The binder covered a largely nonpolar surface, formed by loops, helices and a short stretch of strand, on the ATPase component of an ABC-type nitrate/sulfonate/bicarbonate transport system from the Terrabacteria group. All structures and binding effects described here came from prediction, and none was measured.

Target sequence: MSKILEVNNLSKNYQTINGEVIAIDNITFSLDNQEFLCIVGSSGCGKSTLLNILAGIDSKTKGDIKIKDGLKIGYMLQEDALFPWLNILDNACLGLDIAHKKTKENVSFVKDLLIKYGLKDFLDKYPYELSGGMRQRVALIRTLALKPDILMLDEPFSALDYVSRLKVSEDVAKIIKQEKKSVIMITHDIAEAISLADRVIVLSKRPGKVKNIYDIDLKYLDSPLEKRNSEKFSYYYDLLWKEIDKDV

Starting binder, a 64-residue minibinder with three helices: MKRFSPYAKSLYALVAHGFKSEKDKEIARDMIEALEEMLEKHDGDPDDRAAIEELIEELKELVK

The two are predicted to dock like this:
Amino acid sequence: MSKILEVNNLSKNYQTINGEVIAIDNITFSLDNQEFLCIVGSSGCGKSTLLNILAGIDSKTKGDIKIKDGLKIGYMLQEDALFPWLNILDNACLGLDIAHKKTKENVSFVKDLLIKYGLKDFLDKYPYELSGGMRQRVALIRTLALKPDILMLDEPFSALDYVSRLKVSEDVAKIIKQEKKSVIMITHDIAEAISLADRVIVLSKRPGKVKNIYDIDLKYLDSPLEKRNSEKFSYYYDLLWKEIDKDV
Amino acid sequence: MKRFSPYAKSLYALVAHGFKSEKDKEIARDMIEALEEMLEKHDGDPDDRAAIEELIEELKELVK
């Protein structure tokens, strides 16, 4: 019941002109219901490869992935990839269109999410009329439209300017908590990982292996901002920074 | 893995399916149908129309 996803001895190899390259090697971890798990590591460590495999977009070479029966995965790519020829409401409903589930009820659900999260006046607007932070919220709501149980987020804040990242991460954390989602997020930002995650997995440089897994004991605080201001924040930051710095 | 445009990858990500099964090809055919409907209704920028057409062709290659 508590474990909804299990990854056992997962590996991925690619063929290159210089022979076989191991992208990720023997990765093992699990995800609990309503847990927020972050995966961090240096650039090129295989974070996106791992997430692509978990989402079913790429194949594994070895290992097992077990998902609790009946659970659905939603995957949000690093690029928002909103269609410029669709308005915001149509972008957010795109998964419903593809799945032949664009009923009045399901469209109303998406519309309610857009209104709830501050996009009421933008349903008729187009992606170029939105800030980067607004586009990320639309992309997240688009992913939520099919009511996935597990969200997989690939560097969801990386395209945002520095000032916007804190505010948007607060908004995303609120959405995830209120919608009771389980999450795997990859990020390069240690502060984001600490402020959002219940657990942080550190991957080594390529071939990506699990270096350590850290529990972030900050659940008693309500928001990412409170966590960033907590006494324990600097402890976790130093811990994770040293772990990643040793590989670089 | 096959190289896909960000738009094609985002479409597949929405339904959380891989690209190797007959179920994946069925989903790609549904995506093509949805995009063709969008193209019929699109009366704006020729560059947007070309982008929709290119995405349709990319997905058609997948289902061959």

In the starting model, binder helix 1 lay along target Tyr75, Leu77 and Phe83 and reached Leu94, Ile98 and Arg142. Helix 2 met target Leu86, Ile98 and His100, while helix 3 rested against Phe83 and Trp85. Each round modified the current lead, initially this design, and was compared with it.

## Round 1: positions 16, 17 and 34

When Ala16 to Pro, His17 to Gly and Ala34 to Val were applied together, predicted binding went up, and the variant became the current lead.

In helix 2, Ala34 had made no lasting contact, whereas the larger valine reached target Asp97 and Ile98, plausibly filling a gap. In the loop after helix 1, Pro16 settled against target Ile73, which alanine had only grazed, and Gly17 gave up the histidine's faint contacts. Binder Met38 also gained target Trp85, while Pro6 lost Glu79. No single substitution could be credited.

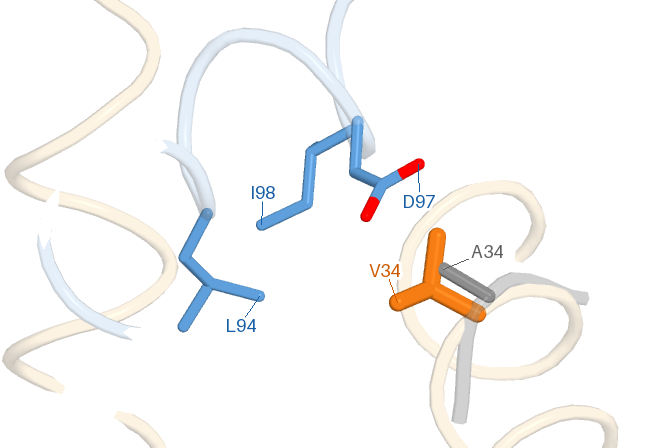
Ala34 to Val beside target Leu94, Asp97 and Ile98, with the old side chain gray, the new one orange and target residues blue. The close-ups each come from a single predicted structure, whose polar contacts are dashed; only those that persist from model to model count as bonds in the text.

## Round 2: positions 14 and 52

Leu14 to Pro with Ile52 to Val sent predicted binding far below that of the current lead.

The variant could not be placed reliably on the target. Leu14 had sat against target Leu94, Gly95 and Arg142, and Ile52, in helix 3, against Trp85. Proline would shorten the reach of position 14 and could distort helix 1, while valine would offer the tryptophan less surface. Either might have contributed.

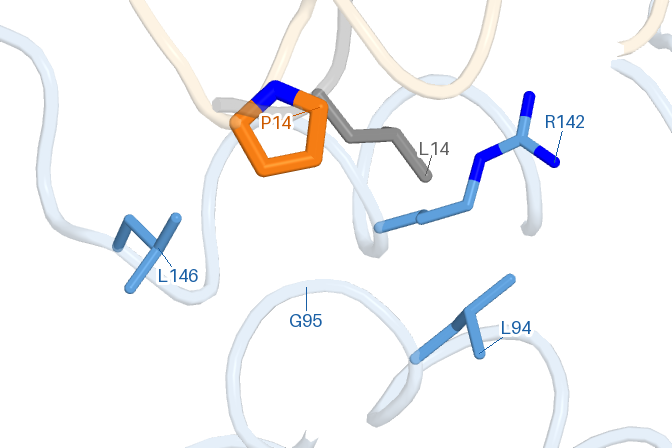
Leu14 to Pro, with target Leu94, Gly95, Arg142 and Leu146.

## Round 3: positions 9, 19 and 31

The variant carrying Lys9 to Met, Phe19 to Arg and Met31 to Asp had much lower predicted affinity than the current lead.

No dependable binding arrangement emerged. Previously, Lys9 had touched target Leu77, Phe19 had lain against Gly56 and Ile57 with a backbone hydrogen bond to Gly56, and Met31 had met Ile98. Putting a charged aspartate beside that isoleucine was one plausible cost, although it was not tested alone.

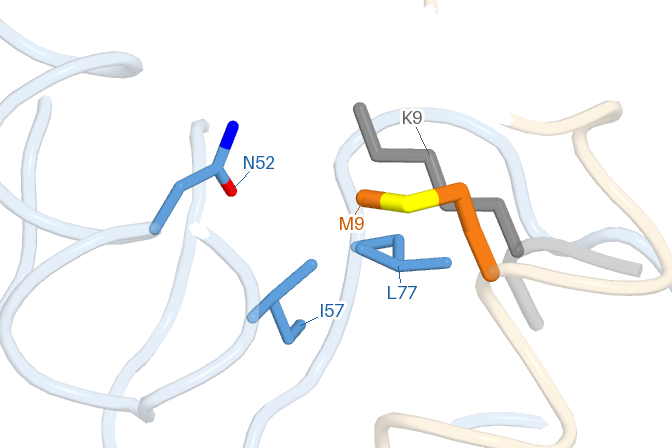
Lys9 to Met, with target Asn52, Ile57 and Leu77.

## Round 4: positions 11 and 13

The pairing of Leu11 to Phe and Ala13 to Met impaired predicted binding, and the current lead was kept.

Both positions lay in helix 1, Leu11 among target Phe83, Leu94 and Ile98, and Ala13 against Tyr75 and Leu77. The larger side chains may have crowded a close fit, but the modelled complex was too uncertain to show this.

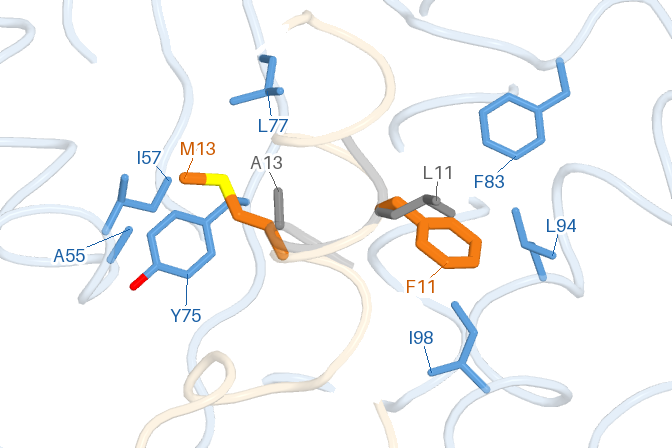
Leu11 to Phe and Ala13 to Met, with target residues including Tyr75, Leu77, Phe83, Leu94 and Ile98.

## Round 5: positions 18 and 19

For predicted binding, Gly18 to Asp with Phe19 to Gly was highly beneficial, and this variant took over as the current lead.

Neither new loop residue held a steady contact. Gly18's slight touch on target Gly56 disappeared, as did Phe19's hydrogen bond and packing at Gly56 and Ile57. Binder Phe4 and Lys9 now reached Ile57 instead. Removing the ring may have let the binder settle differently, but the contacts did not explain so large a gain.

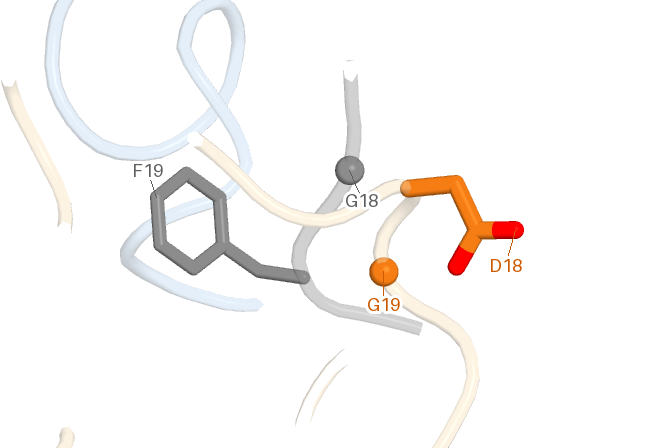
Phe19 to Gly and Gly18 to Asp, with the old binder laid onto the new pose and no target residue close enough to draw.

## Round 6: positions 4, 11 and 35

With Phe4 to Tyr, Leu11 to Met and Leu35 to Ile, the predicted association was about as strong as in the current lead, which stayed in place.

Met11 kept target Phe83 and Ile98 but lost Leu94, and Ile35 skimmed Phe83 just as leucine had. Both Tyr4 and Lys9 let go of target Ile57, while Gly19 formed a backbone hydrogen bond with Gly56. These modest exchanges appeared to be tolerated, or to offset one another.

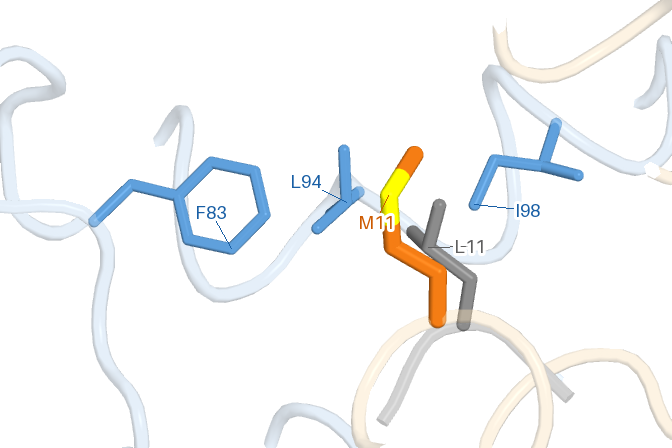
Leu11 to Met, with target Phe83, Leu94 and Ile98.

## Round 7: positions 9, 34 and 52

When Lys9 to Phe, Val34 to Arg and Ile52 to Leu were introduced, predicted binding fell sharply below that of the current lead.

The prediction gave no trustworthy complex. Lys9 had lain against target Ile57 and Leu77, Val34 against Asp97 and Ile98, and Ile52 against Trp85. A rigid ring at 9 or a long, charged side chain at 34 may have fitted poorly, even with Asp97 near the arginine. The leucine was the mildest change chemically.

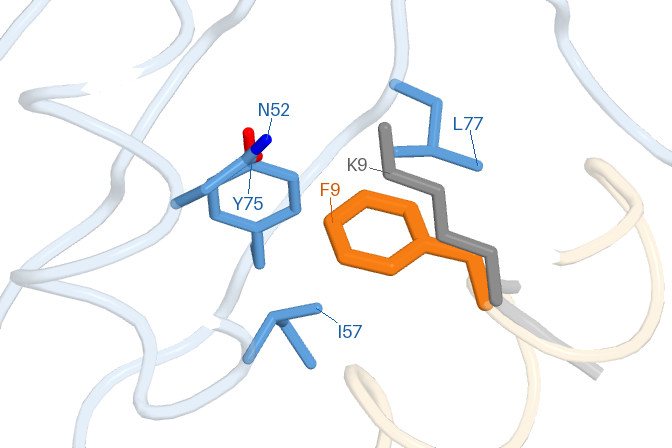
Lys9 to Phe, with target Asn52, Ile57, Tyr75 and Leu77.

## Round 8: positions 9, 10 and 13

Lys9 to Leu, Ser10 to Glu and Ala13 to Val left predicted binding far below that of the current lead.

Yet the model gained contacts. Where Ser10 had only brushed the surface, glutamate met target Leu77 and Ala81 and formed a salt bridge with Arg142. Val13 added target Ile57 to Tyr75 and Leu77, binder Tyr12 hydrogen-bonded to the Gly56 backbone, and Val15 reached Gly95. Leu9 kept Leu77, but both it and Phe4 lost Ile57.

The contacts alone did not account for the drop. Partly burying a charge may have cost more than the salt bridge returned, and valine suits a helix less well than alanine.

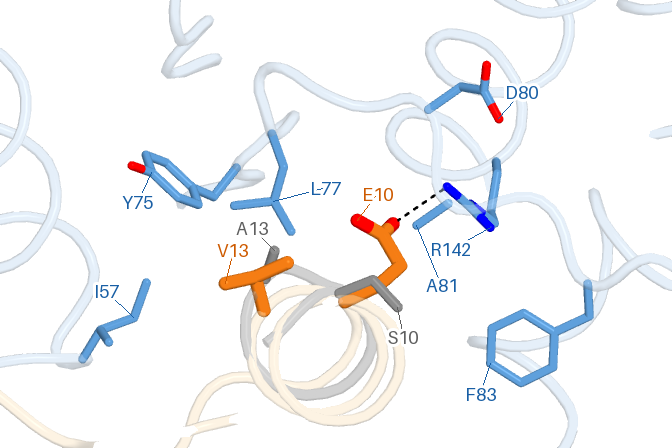
Ala13 to Val and Ser10 to Glu, with target residues including Ile57, Tyr75, Leu77, Ala81 and Arg142.

## Round 9: positions 14, 31 and 51

The variant with Leu14 to Asn, Met31 to Glu and Ala51 to Arg showed far lower computed affinity than the current lead.

Its position on the target was unresolved. Leu14 had contacted target Leu94, Gly95 and Arg142, Met31 had contacted Ile98, and Ala51 had contacted Trp85. Each nonpolar side chain became polar or charged, so the likely penalty was stripping water from these groups against a greasy surface.

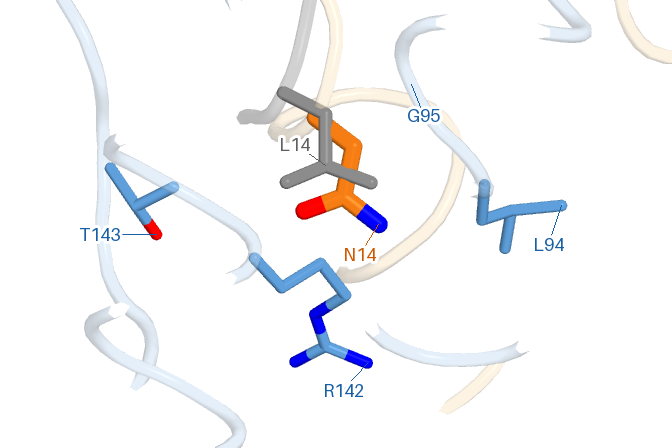
Leu14 to Asn, with target Leu94, Gly95, Arg142 and Thr143.

## Round 10: position 10

Ser10 to Ile, tried alone, hardly moved predicted binding and was not carried forward.

Isoleucine turned the serine's glancing contacts into packing with target Leu77, Ala81 and Arg142, and binder Lys23 gained a hydrogen bond to the Ala55 backbone. There was apparently room for a larger nonpolar residue here, but little reward for it.

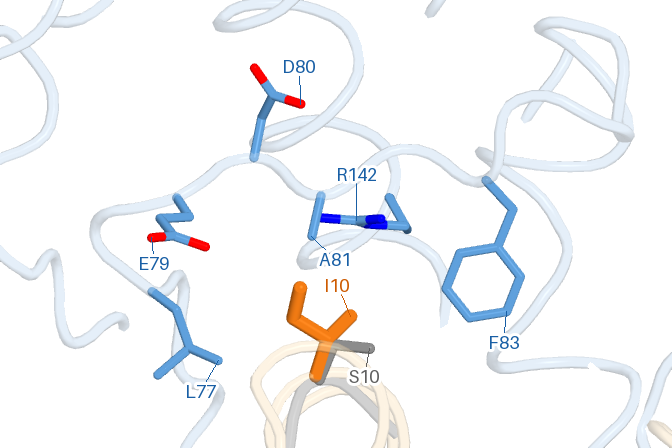
Ser10 to Ile, with target residues including Leu77, Ala81, Phe83 and Arg142.

## Round 11: positions 9, 14 and 35

For predicted binding, the combination of Lys9 to Leu, Leu14 to Ile and Leu35 to Lys was very harmful, so the current lead remained.

No credible placement was found. Isoleucine kept position 14 nonpolar, but its branch near the backbone may have spoiled leucine's fit against target Leu94, Gly95 and Arg142. Alternatively, the cost may have come from replacing Lys9 beside target Ile57 and Leu77, or from adding charge at 35, on the fringe of Phe83.

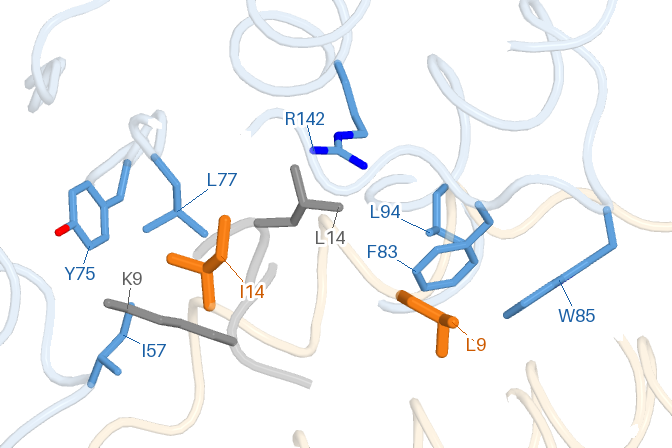
Leu14 to Ile and Lys9 to Leu, laid onto the earlier design's pose, with target residues including Ile57, Leu77, Leu94 and Arg142.

## Round 12: position 38

In the Met38 to His variant, the modelled interaction was stronger than in the current lead, which it replaced.

From helix 2, methionine had touched target Phe83, Trp85, Leu86 and Leu94. Histidine kept only Trp85 and Leu86 but added a hydrogen bond to Trp85. As the sole substitution, it earned the credit, probably because its ring could both pack and make a directed polar contact. Binder Glu37 now lay close to the similarly charged target Asp97.

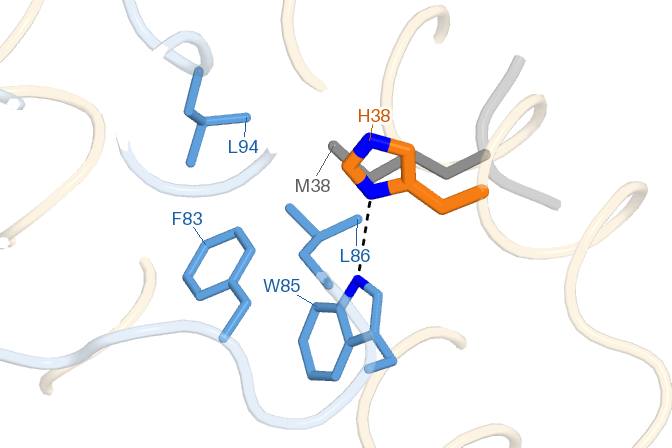
Met38 to His, with target Phe83, Trp85, Leu86 and Leu94.

## Round 13: position 2

When Lys2 to Glu was applied, predicted binding stayed essentially flat, and the current lead was retained.

Neither residue, in the binder's N-terminal loop, engaged the target consistently, which probably explained why reversing the charge mattered so little.

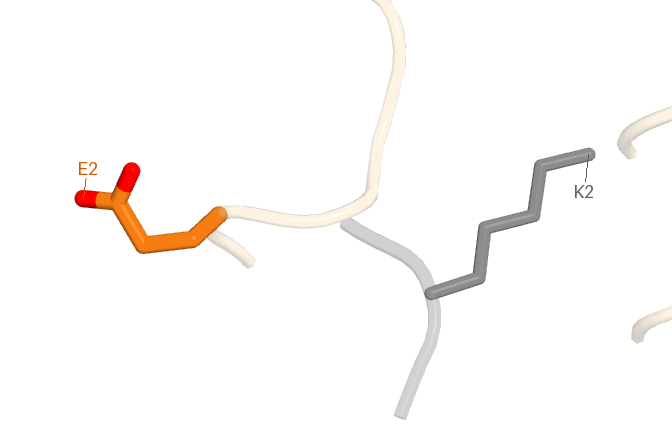
Lys2 to Glu, with the old binder laid onto the new pose and no target residue near enough to draw.

## Round 14: positions 15 and 30

Val15 to Trp with Asp30 to Glu brought predicted binding well below that of the current lead, a large loss.

The variant lacked a convincing bound structure. Val15, just past helix 1, had rested on target Ile98, and Asp30, in helix 2, had packed against and hydrogen-bonded to His100. Tryptophan may have been too bulky, or the longer glutamate may have misplaced the hydrogen bond.

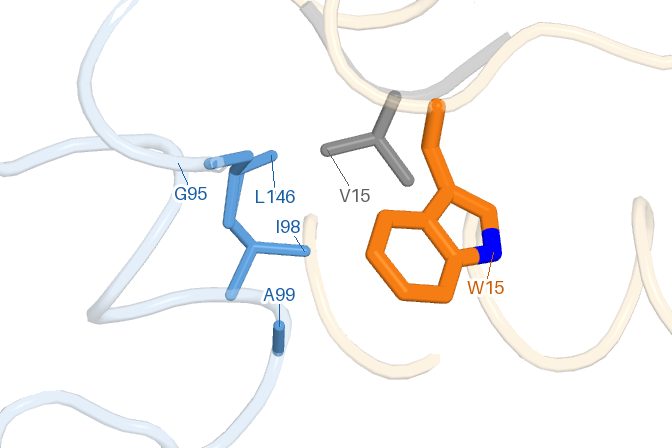
Val15 to Trp, with target Gly95, Ile98, Ala99 and Leu146.

## Round 15: positions 37 and 52

The variant combining Glu37 to Arg and Ile52 to Leu had higher predicted affinity than the current lead and succeeded it.

Arginine replaced the like-charge pairing with target Asp97 by a salt bridge. Leu52 stayed against target Trp85, binder Leu55 joined it there, Asp48 reached Pro84, and Met1 reached Ile57. Charge matching was an appealing explanation, but it could not be separated from repacking of helix 3. Leucine's presence here also suggested that the round 7 loss arose at position 9 or 34.

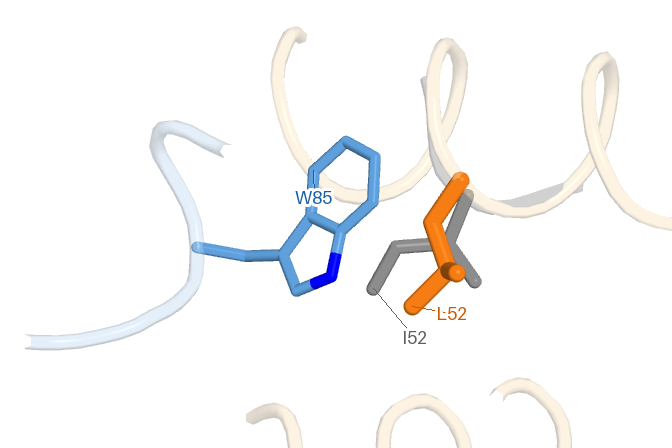
Ile52 to Leu, with target Trp85.

## The resulting design

The round 15 variant was the best overall, with a confidently modelled interface and far better predicted binding than the start. It carried Ala16 to Pro, His17 to Gly, Gly18 to Asp, Phe19 to Gly, Ala34 to Val, Glu37 to Arg, Met38 to His and Ile52 to Leu.

Final binder: MKRFSPYAKSLYALVPGDGKSEKDKEIARDMIEVLERHLEKHDGDPDDRAALEELIEELKELVK

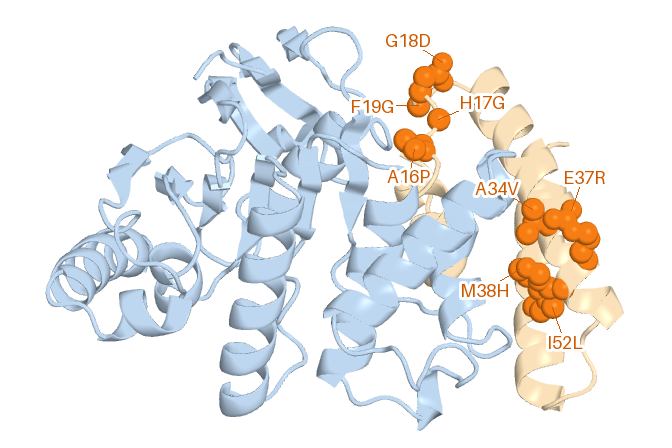
The whole final complex, with the target pale blue, the binder pale orange and side chains that differ from the start as orange spheres.

## What the predictions favored

The predictions favored moderately sized nonpolar binder residues over target Phe83, Leu94 and Ile98: leucine at 11 and 14, valine at 15 and 34, and methionine at 31. Alanine at 13 and lysine at 9 remained against target Leu77. Target Trp85 was surrounded by binder Tyr7, Asp48, Leu52, Leu55 and His38, the last being the only individually demonstrated predicted gain.

Polar contacts in the favored design paired binder Arg37 with target Asp97 and Asp30 with His100. The largest predicted step came with Asp18 and Gly19 in the loop, and Gly19 ended up making a backbone hydrogen bond to target Gly56. Lys2 to Glu and Ser10 to Ile made little difference.

The predictions argued against replacing Leu14 or Lys9, placing charge at 31 or 34, enlarging 13, or putting aromatic rings at 11 or 15. Each warning rested on combined substitutions, so none was established alone. Extra contacts, even a salt bridge, did not by themselves ensure better predicted binding.